The target is a bacterial SnoaL-like domain-containing protein: MTDISLQTLLDERDITRGLSRFARVLDTKSWDQLGEVFAADLRFDYGTGVEQHGMAELRDNMTRFLDKCGGTQHLIGSILVDVDGDRATSRAYVQARHQRTGDHAGPVFDSNGEYIDQWERRAEGWRIVRRDARWASQTGDPAIIGAGNSELG

The starting design is a 93-residue minibinder: GDADEIEIRRTHRRYQVYVLDKFLKKLVKKFFPELKKPAEDLIKRLRANDDPSDTLEELLDKALEILQSQGAKITKEELEEKYKKVAFDYQYF

The two are predicted to dock like this:
């Protein structure tokens, strides 16, 4: 009877810490550390319905937007985790603030929503293999992250 | 519960319709300016009928049907590729 849930508690703790590490990777722009949270073969949809695949696409997207702005803060909360053996799901709110480079008092762009994540236990630890972002609200100027300027060819 | 999941799907769909609206405005302005009104009418209908079962593929198919029925020479593949270029900016990292 003992310890049936101990591994589950440790897994929930590791997954919750993984979500915090995700936020720290983005806020410090430590792009070489994305693999500490995401599987190399992940699939993701960051809210648009367009599925993308793999670490190279994830890194390209994040560097394109987050390297163009200044300070950011991704706050992860309201976390629910459901562990099932070597797989897990999590849901978490995110509030992501962005400011222009060097502008600690200036205008912001805020994006608020939810991450719905599927995890697998890999040899290197728990990794996100699927991320779906669901955006609920935005405030401020998306030009701060260079958004809204894509051209049709 | 089930009500929560339905509302989550509606929130996701509302954002996809928001992105689709932005895309169609750019698409018609550049390539099919005579279809501005049909595109606006489609978006109005999609917002009025908040169906949580709509997928992005279904939303794009509805847009394709409107464009093609009005004479636009655009394939499904071309529409999807152009959508992806515009949608890239709405990922909001």
């Amino acid at each position: 009877m003992t310890d049936i849930s101990l591994q589950t508690l440790l897994d929930e703790r590791d997954i919750t810490r993984g979500l915090s590490r995700f936020a720290r990777v983005l806020d410090t722009k430590s792009w070489d550390q994305l693999g500490e949270v995401f599987a190399a073969d992940l699939r993701f949809d960051y809210g648009t319905g367009v599925e993308q695949h793999g670490m190279a696409e994830l890194r390209d997207n994040m560097t394109r937007f987050l390297d163009k702005c200044g300070g950011t803060q991704h706050l992860i909360g309201s976390i629910l985790v459901d562990v099932d053996g070597d797989r897990a799901t999590s849901r978490a709110y995110v509030q992501a603030r962005h400011q222009r480079t060097g502008d600690h008092a200036g205008p912001v762009f805020d994006s608020n929503g939810e991450y719905i994540d599927q995890w697998e236990r890999r040899a290197e630890g728990w990794r996100i293999v699927r991320r779906d972002a669901r955006w609920a609200s935005q405030t401020g100027d998306p030009a701060i992250i260079g958004a809204g300027n894509s051209e049709l060819g | 519960g089930d009500a929560d999941e339905i509302e989550i799907r509606r929130t996701h769909r509302r954002y996809q319709v928001y992105v689709l609206d932005k895309f169609l405005k750019k698409l018609v302005k550049k390539f099919f300016p005579e279809l501005k009104k049909p595109a606006e009418d489609l978006i109005k209908r999609l917002r009025a009928n908040d169906d949580p079962s709509d997928t992005l593929e279904e939303l794009l198919d509805k847009a394709l049907e409107i464009l093609q029925s009005q004479g636009a020479k655009i394939t499904k593949e071309e529409l999807e590729e152009k959508y992806k270029k515009v949608a890239f900016d709405y990922q909001y990292f």

The site combines a largely hydrophobic pocket, lined by the target's Tyr46, Met62, Phe65, Leu66, Phe109 and Trp135, with a strand surface bearing Arg91 and Arg134, the Gly47–Val50 loop and a tail running from Gly146 to Gly153. The binder lays its first helix across the strands, meets the loop and tail with its first and fourth helices, and reaches into the pocket with its C-terminal residues.

All structures and binding effects described here are computed, and none has been tested by experiment. Each design carries substitutions in the best binder so far, called the template, and is compared with it.

His12Met/Val19Thr leaves predicted binding unchanged. In the first helix, Met12 keeps the histidine's packing on the target's Arg134 but loses Gly47, while Thr19 only grazes the target's Thr48. Neither offers much that is new, and the starting design remains the template.

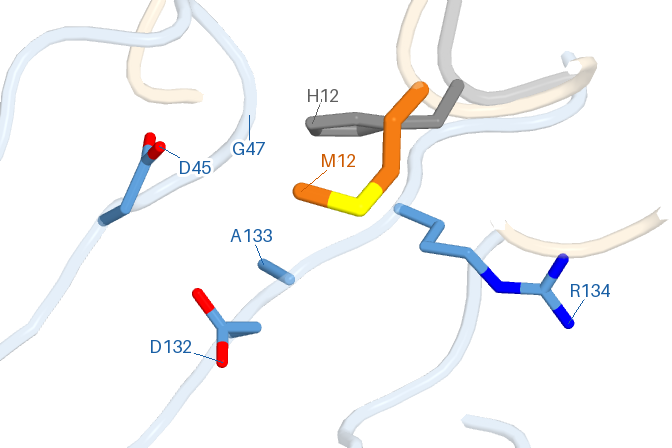
His12Met is shown with the old side chain in gray, the new one in orange and the target's Asp45, Gly47, Asp132, Ala133 and Arg134 in blue. These views use one predicted model apiece and draw its polar contacts as dashes; the description keeps to bonds found in a majority of the models.

Lys85Leu, in the fourth helix, is predicted to be tolerated, without gain. This position hydrogen-bonds to the target's Ser150 through its backbone, which leucine can do as well as lysine. The template stays as it is.

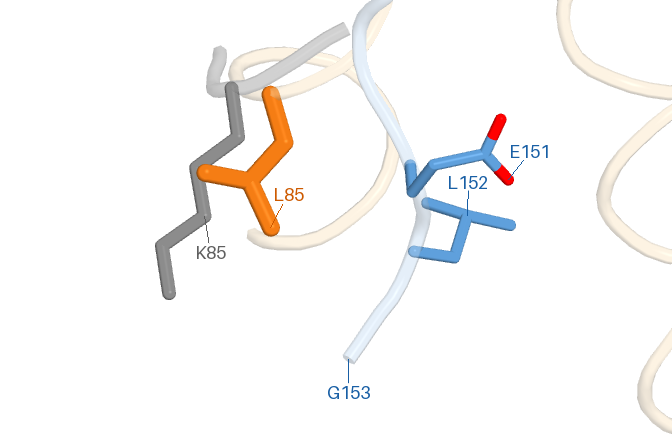
Lys85Leu is shown near the target's Glu151, Leu152 and Gly153.

Tyr15Phe comes out ahead in the prediction and becomes the template. Both rings pack from the first helix onto the target's Gly47 and Trp135. Removing the hydroxyl may spare the cost of burying a polar group while preserving the aromatic fit. Farther away, the binder's Asp89, Tyr90 and Gln91 gain contacts with the target's Asn149, Ala147 and Gln52, respectively.

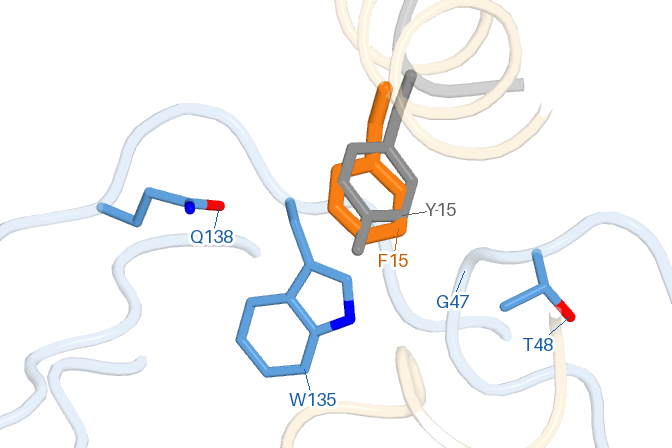
Tyr15Phe is shown with the target's Gly47, Thr48, Trp135 and Gln138.

With Ile8Arg, predicted binding is about the same. The first-helix isoleucine only brushes the target's Arg91, Glu114, Ile116 and Arg134. Arginine brings a like charge close to Arg91, apparently at little cost, and is not retained.

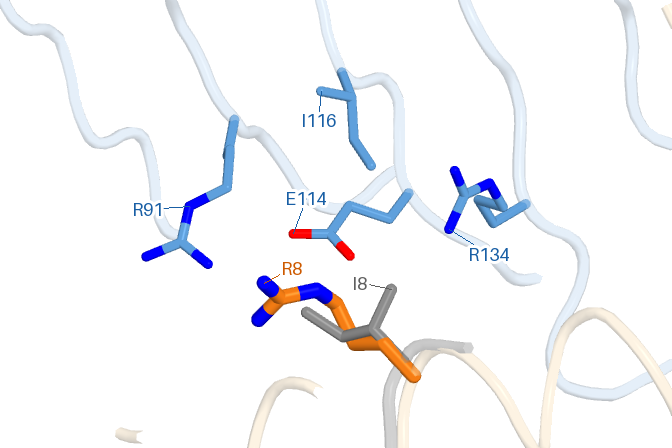
Ile8Arg is shown among the target's Arg91, Glu114, Ile116 and Arg134.

Lys26Phe/Leu27Val is predicted to be severely damaging, and the binder no longer has a reliably modeled placement. In the template, Lys26 hydrogen-bonds to the target backbone at Gly148 and Ser150, and Leu27 packs against the target's Leu152. Phenylalanine cannot make those bonds and valine has less reach, so the first helix may lose its hold on the tail. Either change could be responsible, and both are discarded.

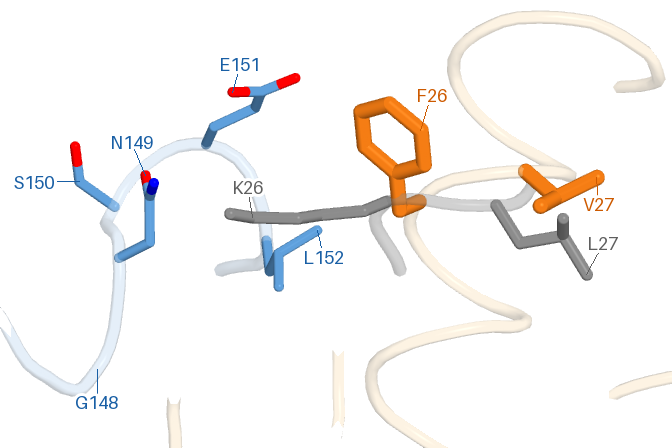
Lys26Phe/Leu27Val is shown beside the target's tail from Gly148 to Leu152.

The Phe93His design is less likely to bind, by the model, and is set aside. The terminal phenylalanine sits among the target's Tyr46, Asn61, Met62, Phe65 and Leu66. Histidine touches the same residues and adds a backbone hydrogen bond to the target's His98, but its smaller, polar ring probably suits this oily pocket less well.

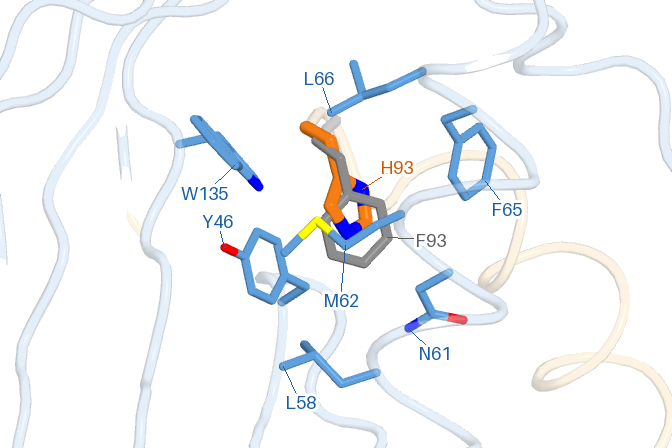
Phe93His is shown with the target's Tyr46, Leu58, Asn61, Met62, Phe65, Leu66 and Trp135.

Phe88Arg/Tyr92Phe comes out behind in the prediction. At the end of the fourth helix, Phe88 packs on the target's Asn61, Arg64 and Phe65, whereas arginine gives up that packing and places its positive charge near Arg64. Phe92 stays against the target's Phe109 and Trp135 but loses the tyrosine's hydrogen bond to Gln138. Either loss could contribute, and the template is kept.

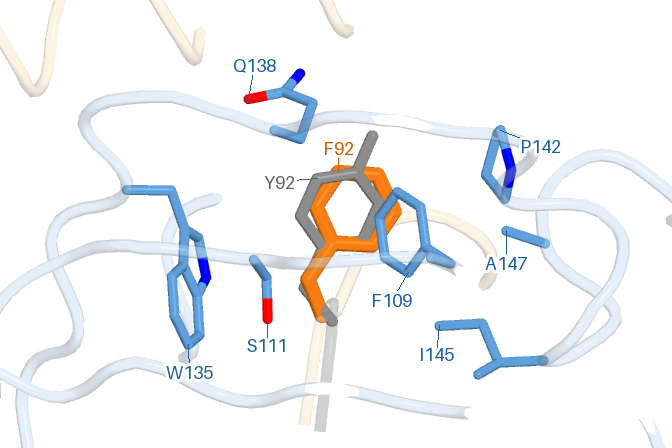
Tyr92Phe is shown with the target's Phe109, Ser111, Trp135, Gln138, Pro142 and Ile145.

Lys85Asn has no appreciable effect on predicted binding and is not adopted. The backbone hydrogen bond to the target's Ser150 fades to a glancing contact, while the binder's Phe23 and Lys26 gain packing on the target's Leu152. Position 85 seems to contribute little through its side chain.

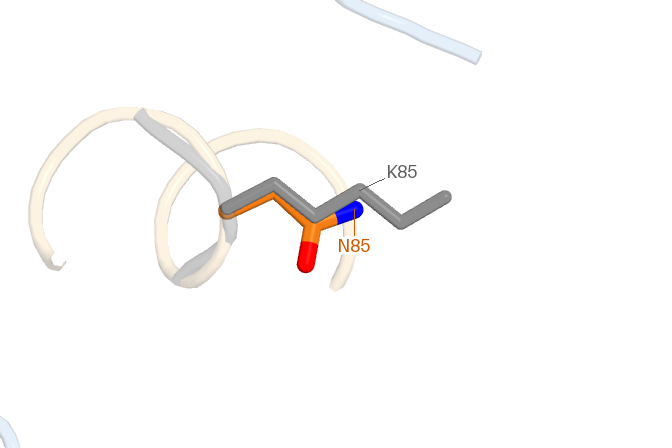
Lys85Asn is shown with no target residue close enough to be drawn.

His12Arg/Ile66Met is predicted to boost binding, and both substitutions enter the template. Arg12 still packs on the target's Arg134, but now forms a salt bridge with Asp45 and a hydrogen bond to the backbone of Ala133, polar interactions that methionine could not supply. Nearby, the binder's Asp4 pairs with the target's Arg91, and Thr11 hydrogen-bonds to Arg134. Position 66, in the binder's third helix, has no lasting target contact before or after. Arg12 is thus the more plausible source of the gain, although it is not tested alone.

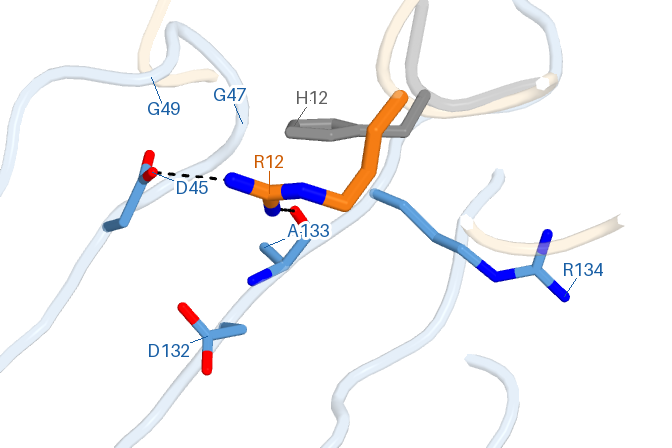
His12Arg is shown with the target's Asp45, Gly47, Gly49, Asp132, Ala133 and Arg134.

When Phe88Arg/Tyr92Phe is made in this new template, predicted binding is essentially unchanged. Arg88 again lies near the target's Arg64, but now also forms a salt bridge with Asp60. Phe92 again lacks the bond to the target's Gln138, though this time it keeps its packing on Ile145. These differences may offset the earlier penalty, so the pair's cost appears to depend on context. It is not carried forward.

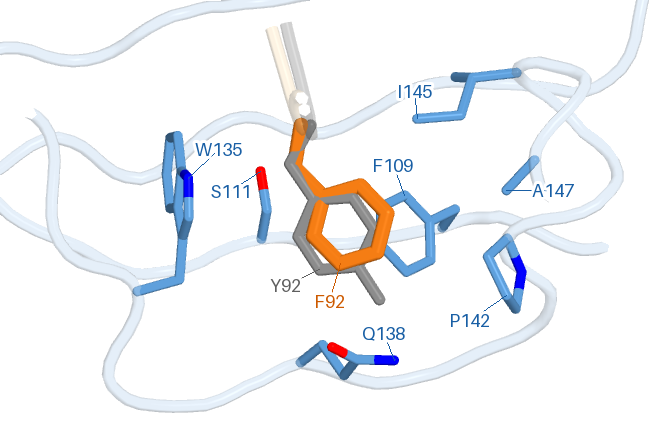
Tyr92Phe is shown amid the target's Phe109, Ser111, Trp135, Gln138, Ile145 and Ala147.

Lys85Val/Phe93Leu is predicted to diminish binding and is dropped. Val85 exchanges the backbone bond to the target's Ser150 for packing on Leu152. Leu93 touches the same pocket walls as phenylalanine but loses a backbone hydrogen bond to the target's His74, and the neighboring Tyr92 loses its bond to the target's Gln138. Since other substitutions at 85 are tolerated, poorer filling of the pocket by leucine is the likelier, though unproven, cause.

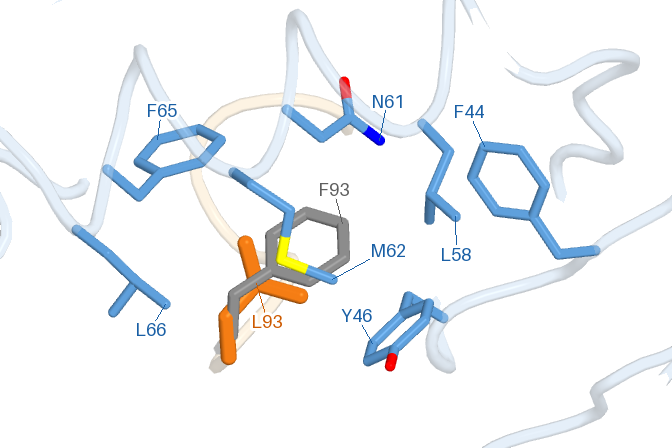
Phe93Leu is shown with the target's Phe44, Tyr46, Leu58, Asn61, Met62, Phe65 and Leu66.

Leu56Ile/Lys82Leu is predicted to be tolerated, and the template stands. Ile56, in the third helix, still rests on the target's Gly49, and Leu82, in the fourth, replaces the lysine's packing on the target's Leu152. The binder's Arg12 loses its contacts with Asp45, Ala133 and Arg134 without an evident penalty, which cautions against giving those interactions too much weight.

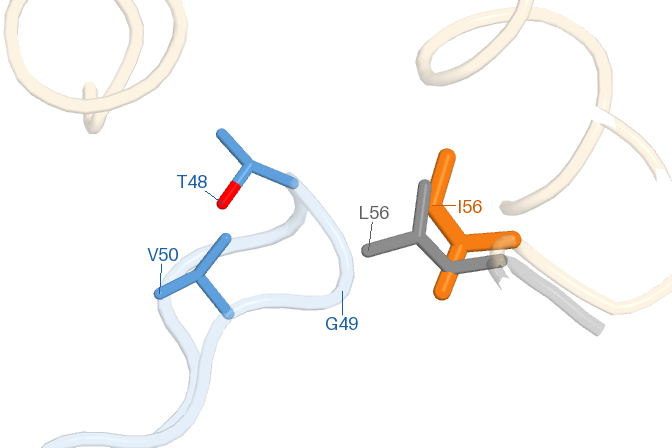
Leu56Ile is shown beside the target's Thr48, Gly49 and Val50.

For Lys82Ser/Lys84Phe, predicted binding is reduced, and neither substitution is kept. Ser82 hardly reaches the target's Leu152, suggesting that this position benefits from a longer carbon chain. Phe84 maintains packing on the target's Val50, but the adjacent Tyr83 loses its own, and Arg12 also loses contacts. The bulky ring may therefore share the blame with the short serine.

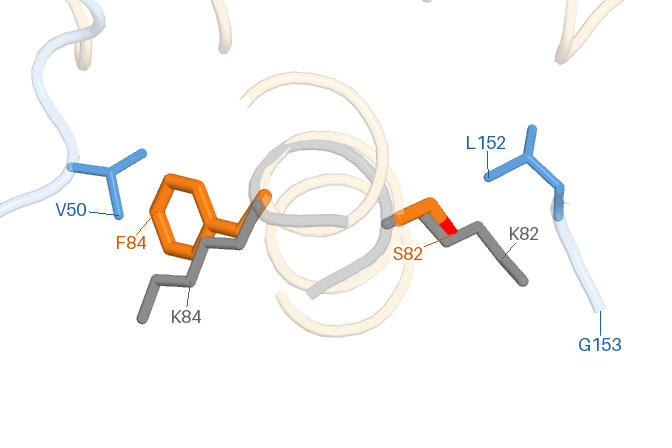
Lys82Ser/Lys84Phe is shown with the target's Val50, Leu152 and Gly153.

Arg12Gln/Asp89Thr is predicted to be damaging, leaving the template in place. Gln12 packs on the target's Arg134 but loses the interactions with Asp45 and Ala133. In the fourth helix, Asp89 hydrogen-bonds to the target backbone from Gly148 to Ser150 and to the Ser150 side chain, while threonine keeps only the bond to Gly148. A carboxylate is well suited to gathering the backbone NH groups of a loop, so its removal may loosen the tail, although the substitutions cannot be judged separately.

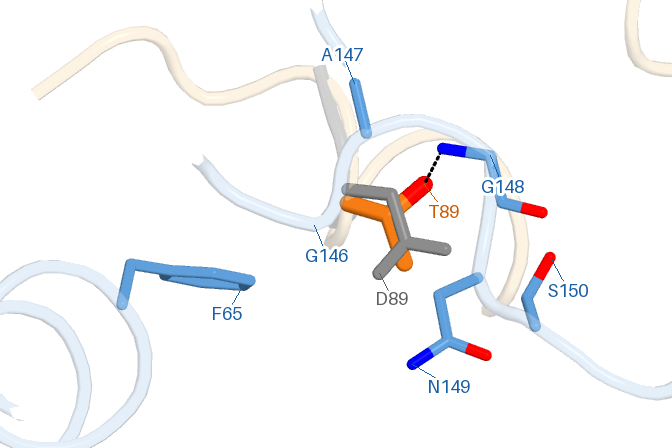
Asp89Thr is shown with the target's Phe65 and the stretch from Gly146 to Ser150.

Glu65Asp makes no appreciable difference to predicted binding and is not retained. The substitution preserves the charge at a third-helix position where neither residue makes steady contact with the target.

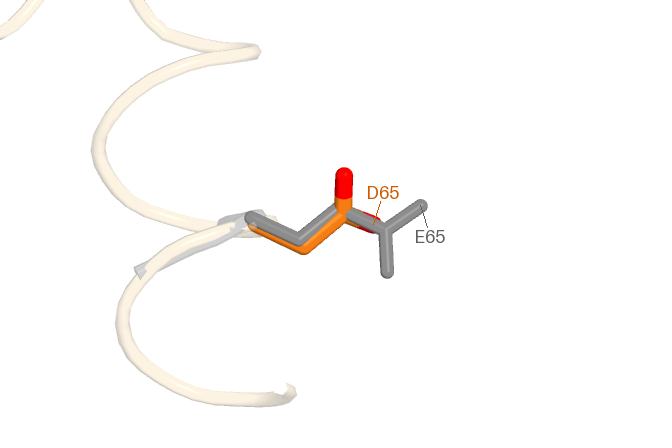
Glu65Asp is shown without target residues, as none lies close enough.

The Phe15Ile/Lys30Val design is far less likely to bind, by the model, which finds no dependable binding arrangement for it. Isoleucine removes the flat ring that lies against the target's Gly47 and Trp135. Valine replaces a lysine that both packs on the target's Leu152 and hydrogen-bonds to its backbone. Both newcomers are also β-branched and could weaken the first helix. Their separate effects are unknown, and the pair is discarded.

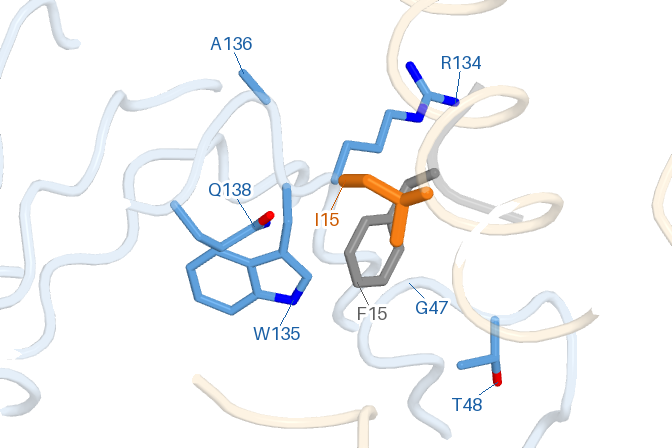
Phe15Ile is shown with the target's Gly47, Thr48, Arg134, Trp135, Ala136 and Gln138.

Lys82Leu alone leaves predicted binding unchanged and is not adopted. Leucine preserves the packing on the target's Leu152, so the lysine's charge appears dispensable. The binder's Lys30 loses its contacts with Leu152 while Lys26 gains packing there, suggesting that the tail can be held in more than one way.

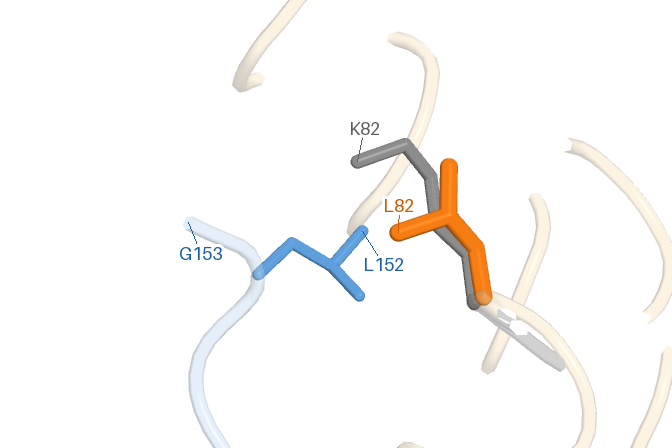
Lys82Leu is shown next to the target's Leu152 and Gly153.

The best design overall carries His12Arg/Tyr15Phe/Ile66Met. It comes out far ahead of the starting design in the prediction, with a confidently modeled interface: GDADEIEIRRTRRRFQVYVLDKFLKKLVKKFFPELKKPAEDLIKRLRANDDPSDTLEELLDKALEMLQSQGAKITKEELEEKYKKVAFDYQYF

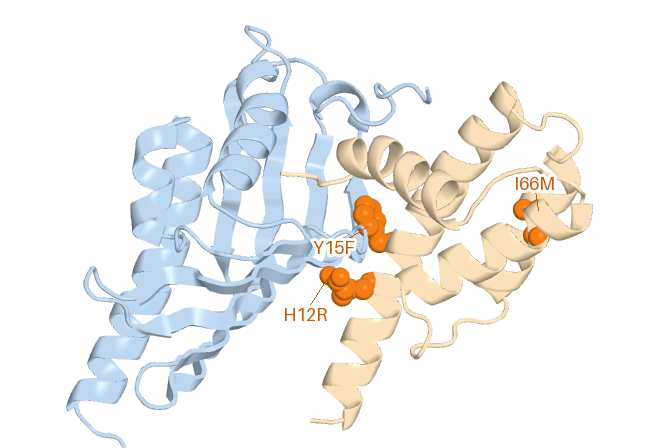
The final complex is shown with the target in pale blue, the binder in pale orange and the side chains of His12Arg/Tyr15Phe/Ile66Met as orange spheres.

Against this target, the predictions most directly favor phenylalanine at two binder positions: 15, against the target's Gly47 and Trp135, and 93, in the pocket by Tyr46, Met62, Phe65 and Leu66. Paired substitutions lend more tentative support to arginine at 12, facing the target's Asp45, and to retaining Phe88 and Tyr92. For holding the target's tail, they favor Asp89 and Lys26 as partners for its backbone, and side chains long enough to reach Leu152 at 27, 82 and perhaps 30.

Binder positions 8, 56, 65 and 85 accept some variation without predicted gain. The changes to avoid, by the model, are a smaller or more polar residue at 93, weakening the hydrogen bonds at 12 and 89 together, Lys82Ser/Lys84Phe, and above all the first-helix pairs Lys26Phe/Leu27Val and Phe15Ile/Lys30Val.